# Designing a minibinder against a TerD domain

The target is a TerD domain-containing protein from Tessaracoccus, possibly a single domain of it.

Target sequence: MPKRLLQGAAVNLVDGNEEPVRRVLFGATWSSVGVDVDMCALLLTRSGAGYRVPSEQDFLYRNRRTTPDRSAFLTYLTPGQSIGPDRAQIMLDFGSMNPEVSRVVIAMSALRQGGLLREMGTLRTRAMDLATGETMYVYQHGNAAALDTQCITLWTLDRTGNRWQARVSATPYPGGPPALVRDYGAKAS

The site combines a strand surface, including the target's F73 and M91, with loops carrying R65, I83 and L130. A 94-residue minibinder meets it with helices 3 and 4.

Starting binder: KKKKHKKILAQLKKIFKNLDDDDDDDEAEKEFEKFLADNSKNLSPPHFKKLKKYFNLAKNFKADSKDDDDDDAAFFEFVGETILEIFERHFDDD

Modelled complex:
Amino acid sequence: MPKRLLQGAAVNLVDGNEEPVRRVLFGATWSSVGVDVDMCALLLTRSGAGYRVPSEQDFLYRNRRTTPDRSAFLTYLTPGQSIGPDRAQIMLDFGSMNPEVSRVVIAMSALRQGGLLREMGTLRTRAMDLATGETMYVYQHGNAAALDTQCITLWTLDRTGNRWQARVSATPYPGGPPALVRDYGAKAS
Amino acid sequence: KKKKHKKILAQLKKIFKNLDDDDDDDEAEKEFEKFLADNSKNLSPPHFKKLKKYFNLAKNFKADSKDDDDDDAAFFEFVGETILEIFERHFDDD
């Protein structure tokens, strides 16, 4: 049974034997139709006291759906062609990932200029272990006021050694993807 | 064990090579159904359902990629390795 998370919760990405999960899926679903959104991921390396995308190729979005290290994948799904309820999925292979990557940020943005994420209606995310097909964690994103922004983060993943921890994050970026890019150095899409 | 692993890997490579080729989706699906049939004694109904969903995920990725320069082969390898890990977990320790 998946664990329902609270905002800001941090959890280990481990299986039932407390062993690190190698391949994970982060899915998103929302209730509204006809709204265009972009789910994205930034693979980050340490840069001083902060984090930076080392190149534009380490930023996934609808026009770049794989990373050069073949460790991260983005897809959009129609009903009946997905694993579970998801309308968008980011899939990660920690075993093939560039070992310098120590943080992954997963975010969502409305594509229409001036669009607000509340237009999605309800937004739910989940983390699933691909080797078992079992959902480990689920999160219902907040009320409409929390989505009164063009872009938010969904998950922040941090590595310590060979283990990853996932935190549910909902950091708003009212300036949209360009503001997210300024924080992490990724080129705007 | 090692012989079975090698056979499963070979079947998966053929399936995803056919899926990677233009206009070979029907052949890839035929090979995948054969793969399921060949391994039916080793897998439970929930595992069959899971494998079918992962194969459909690969088909969806290919269909969804029309305007980018992504590497379908990389995703197919990722899915194949996921399927192989499921088999390894199911067949280990005996």

All structures and outcomes here come from computation, with no experimental measurement behind them. Mutations always refer to the binder. Each trial modifies, and is compared with, the reference: the best design so far.

## 1. F61Y

F61Y strongly reduces predicted binding. On helix 3, F61 packs against the target's R65, T66 and F73. Tyrosine hydrogen-bonds to T66 and touches T75, but leaves R65 and F73. Accommodating the hydroxyl may cost the ring its favorable packing. The starting design remains the reference.

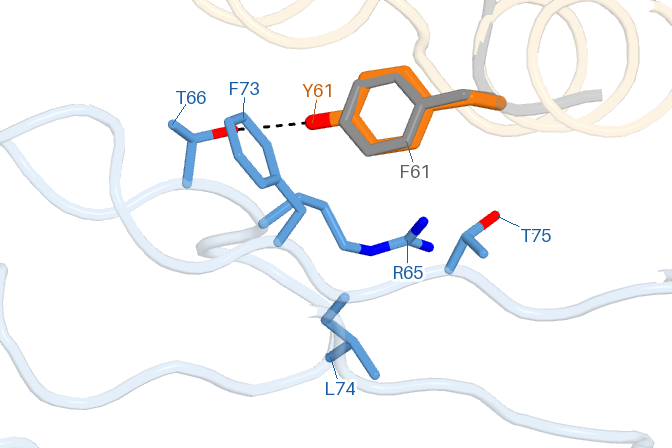
F61Y near target R65, T66, F73 and T75, with the old side chain gray, the new one orange and target residues blue. Throughout, dashed lines are the polar contacts of just the one model drawn; some don't hold up in repeat predictions, and the text doesn't count them.

## 2. A74E, F75I, E81N, T82E

With A74E, F75I, E81N and T82E, the design badly underperforms in silico and is set aside. These helix 4 positions originally contact the target's R70, F73, M91, R23 and L130. Placing charges beside hydrophobic residues could be costly, but the variant has no reliable pose and no mutation can be singled out.

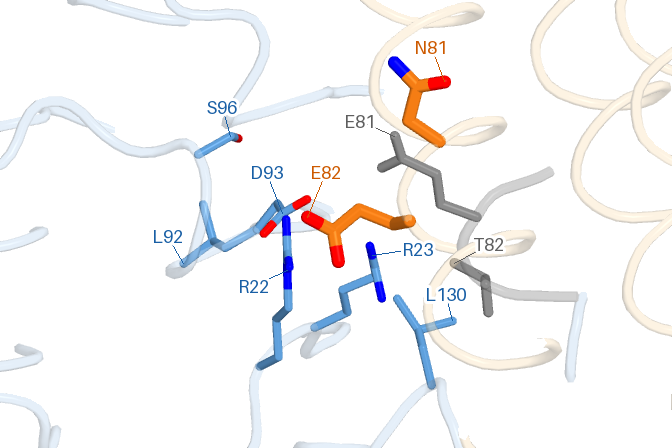
T82E and E81N near target R23, D93 and L130, with the variant overlaid on the reference pose.

## 3. D71E

D71E leaves predicted binding essentially unchanged. On helix 4, D71 only grazes the target's T66. The longer glutamate packs against R65 and T66, forming a salt bridge with R65 and a hydrogen bond to its backbone. Meanwhile, binder F61 loses target F73, possibly offsetting these gains. The reference stands.

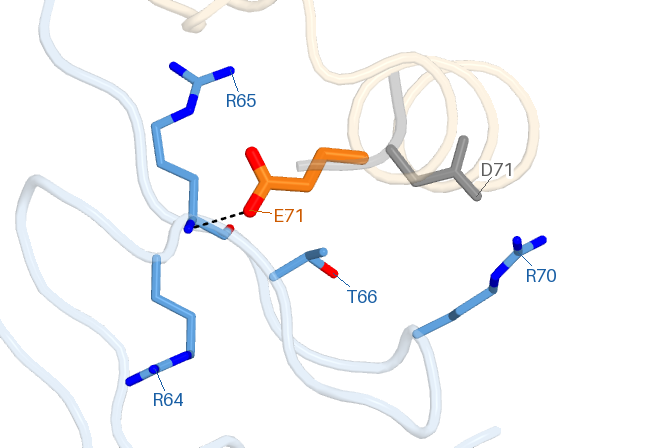
D71E beside target R65 and T66.

## 4. T82Y

T82Y is expected to reduce affinity sharply and is not kept. The small helix 4 threonine rests against the target's L130. With tyrosine, no dependable pose emerges, so crowding by the large ring is only a plausible explanation.

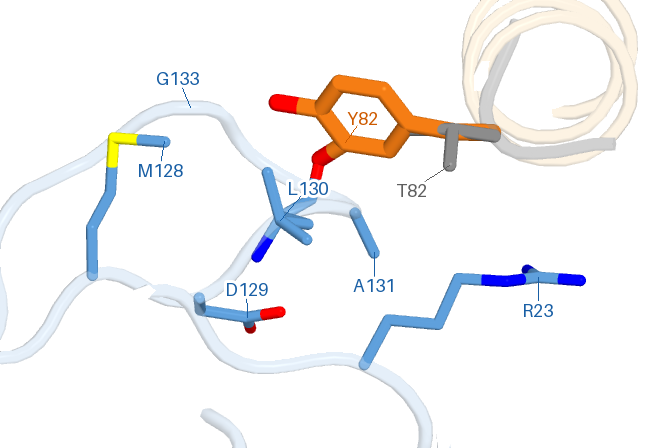
T82Y near target M128, L130 and A131.

## 5. D71L

D71L is predicted to stabilize the complex. Where aspartate scarcely reaches the target, leucine packs against R65 and T66. Glutamate reaches both without benefit, suggesting that covering their nonpolar portions works better without a charge. The gain comes despite losing the hydrogen bond from binder N60 to target T75 and the salt bridge from binder E77 to target R70. This design becomes the reference.

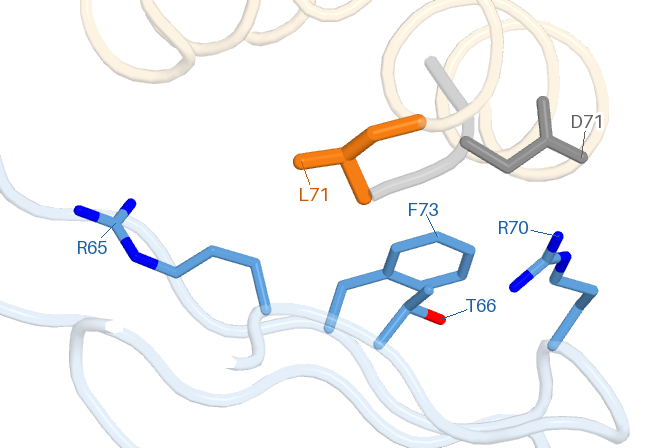
D71L among target R65, T66, R70 and F73.

## 6. R89L

R89L lowers predicted binding. On helix 4, the binder's R89 forms a salt bridge with the target's D15 and lies against A131. Leucine keeps no consistent target contact, probably because it lacks both the reach and the charge. Arginine stays.

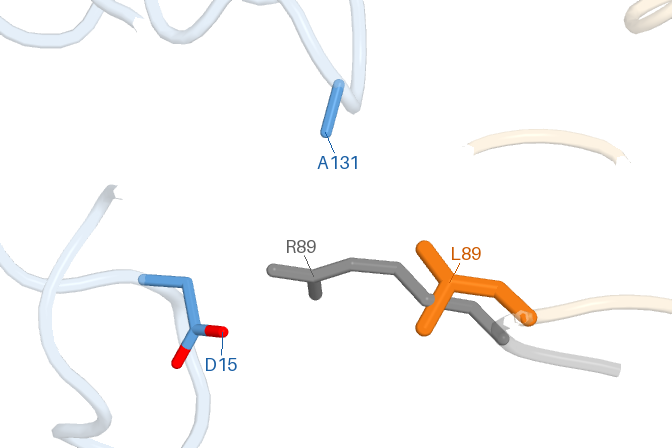
R89L near target D15 and A131.

## 7. K50H, K53F, L57I, T82V

The combination of K50H, K53F, L57I and T82V outperforms the reference in silico. On helix 3, H50 replaces lysine's hydrogen bond to the target's T132 backbone with bonds to the L130 and G133 backbone. F53 packs against target I83 and M128, whereas K53 has no lasting contact. Position 57 switches from target M91 to I83, and on helix 4, V82 retains threonine's contact with L130.

Added hydrophobic coverage and backbone bonding plausibly outweigh the lost salt bridge between binder E81 and target R23, though individual contributions are unresolved. All four mutations enter the new reference.

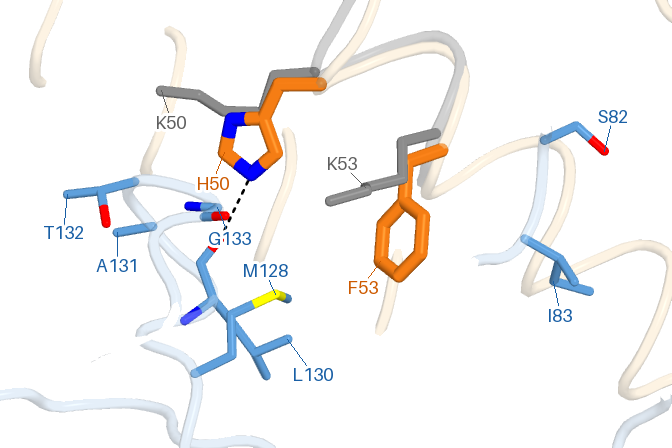
K50H and K53F near target I83, M128, L130, T132 and G133.

## 8. F75L

F75L is predicted to destabilize the complex severely. The helix 4 phenylalanine spans the target's F73 and M91, while leucine reaches only F73. Binder I57 picks up M91, but apparently cannot make up for the broad aromatic ring. F75 is retained.

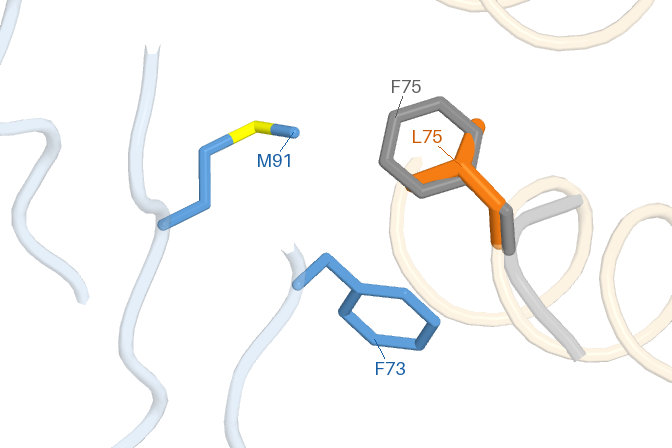
F75L beside target F73 and M91.

## 9. Y54F, I57Q, N60E, F75D

Together, Y54F, I57Q, N60E and F75D greatly reduce predicted binding, and none is adopted. In the reference, binder Y54 hydrogen-bonds to the target's L130 backbone, and N60 to T75 and the Y76 backbone. Binder I57 and F75 cover hydrophobic residues. The mutations remove hydrogen-bond donors and make nonpolar positions polar, but without a credible pose the cause remains uncertain.

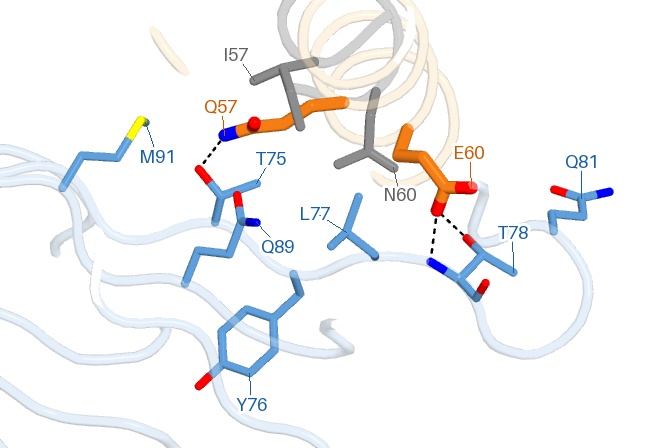
N60E and I57Q near target T75, Y76, L77 and M91.

## 10. F61L, L71Y, F75M, F78M

The variant carrying F61L, L71Y, F75M and F78M underperforms in silico by a wide margin. L61 loses the target's F73 and only brushes T75. On helix 4, F78 contacts target F73, M91, D93 and L130, of which M78 keeps only F73. M75 preserves its predecessor's partners, and Y71 adds hydrogen bonds to target T75 and the L74 backbone. Lost aromatic packing may dominate, although the effects cannot be separated. The reference holds.

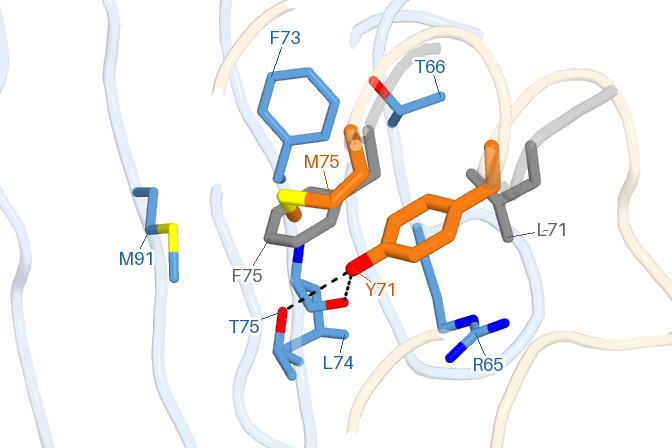
L71Y and F75M near target R65, F73, T75 and M91.

## 11. F78E

F78E is expected to cause a large drop in affinity. It puts a carboxylate where a ring covers the target's F73, M91 and L130, close to the acidic D93. Charge burial and repulsion are reasonable suspects, though the variant's pose is unresolved. F78 stays.

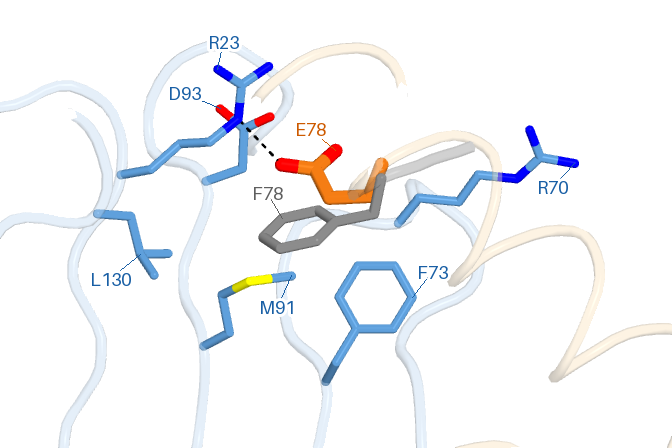
F78E among target F73, M91, D93 and L130.

## 12. L71Y

L71Y alone markedly reduces predicted binding. In the current reference, leucine contacts the target's R65, T66 and F73. Tyrosine gains hydrogen bonds to the R65 and L74 backbone but leaves F73. Binder N56, I57 and N60 also lose contacts, with target S82, I83 and T75 respectively, suggesting that the bulkier ring disturbs how helix 3 sits. Leucine is kept.

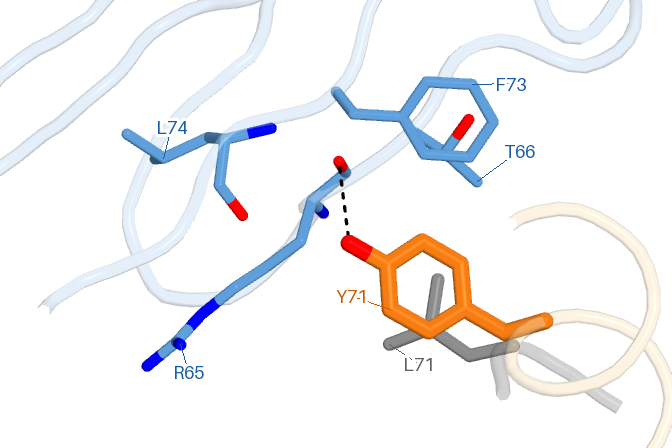
L71Y near target R65, T66, F73 and L74.

## 13. Y54W, F61E, D64W, E81S

Combining Y54W, F61E, D64W and E81S is predicted to destabilize the complex greatly. W54 packs against the target's M91 and L130 but lacks tyrosine's backbone hydrogen bond. E61 trades packing on target F73 for a salt bridge with R65 and a hydrogen bond to T75.

On helix 3, W64 still touches target Y76 but gives up aspartate's salt bridge with R65 and hydrogen bonds to T75 and the Y76 backbone. S81 hydrogen-bonds to target R23, which E81 hardly reaches. The new contacts apparently fail to replace the old, and the reference is unchanged.

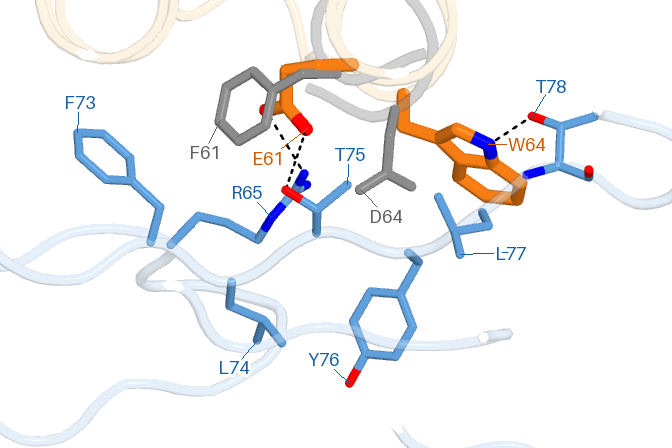
D64W and F61E near target R65, F73, T75 and Y76.

## 14. Y54I, A74K, F78D, I86L

Predicted binding falls steeply with Y54I, A74K, F78D and I86L, and the set is discarded. The original residues contact the target's L130, R70, F73, M91, D93 and A131. Lysine could repel R70, and aspartate repeats the acidic substitution of trial 11. With no trustworthy pose, neither explanation is established.

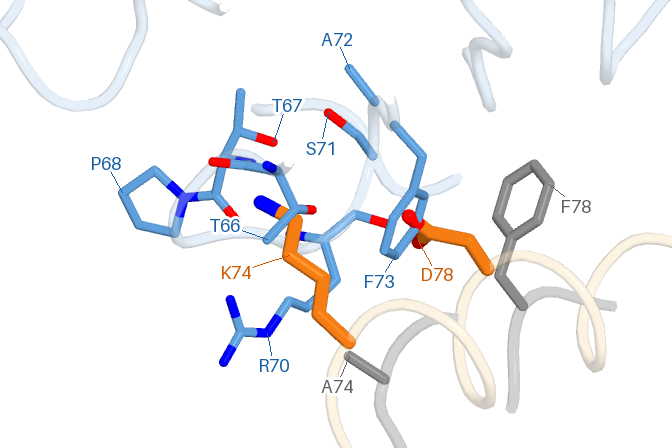
F78D and A74K near target R70 and F73, with the variant superimposed on the reference pose.

## 15. F61I

F61I heavily underperforms in silico and is not retained. The reference ring lies against the target's F73 and T75, while the isoleucine variant has no convincing pose. As tyrosine also fares poorly, the position seems to favor a flat ring without a polar tip.

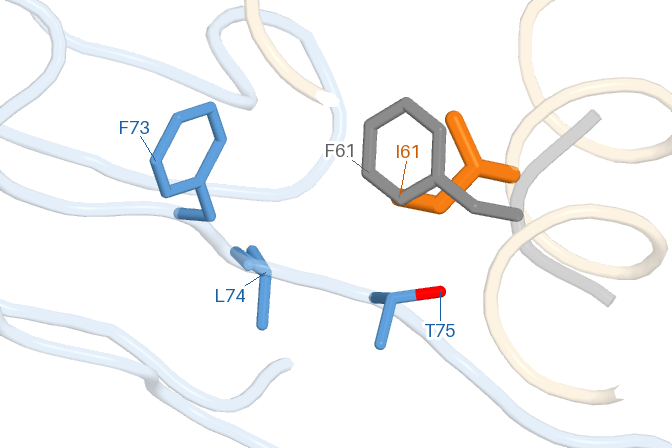
F61I beside target F73, L74 and T75.

## What the target wants

The best design comes from trial 7 and carries K50H, K53F, L57I, D71L and T82V. It outperforms the start in silico, with a confidently predicted interface.

Final binder: KKKKHKKILAQLKKIFKNLDDDDDDDEAEKEFEKFLADNSKNLSPPHFKHLKFYFNIAKNFKADSKDDDDLDAAFFEFVGEVILEIFERHFDDD

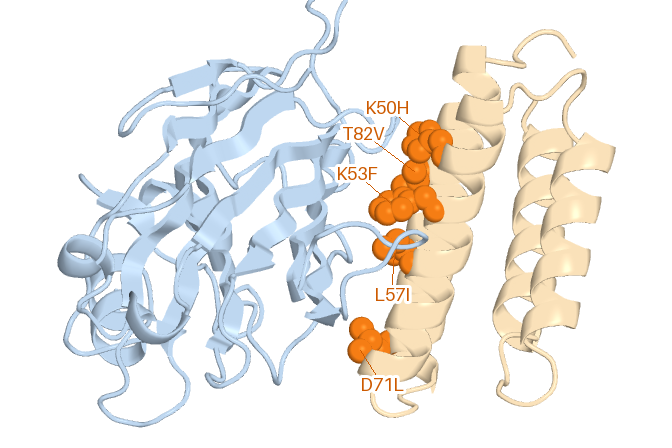
The final complex, with the target pale blue, the binder pale orange and side chains differing from the start as orange spheres.

The predictions favor phenylalanines at binder positions 61, 75 and 78, surrounding the target's F73 and extending over M91. They also favor leucine at 71 against the target's R65 loop, a small side chain at 82 against L130, and arginine over leucine at 89, although its salt bridge is absent from the final model.

Binder H50, F53 and I57, adopted as a group with V82, engage the target's I83 and the stretch from M128 to G133. Binder Y54, N60 and D64 supply hydrogen bonds to the target backbone, though none is tested alone.

The predictions disfavor replacing the central phenylalanines, placing an acid at 78, or putting tyrosine at 71 or 82. Here, a new hydrogen bond or salt bridge is generally not expected to repay lost hydrophobic packing.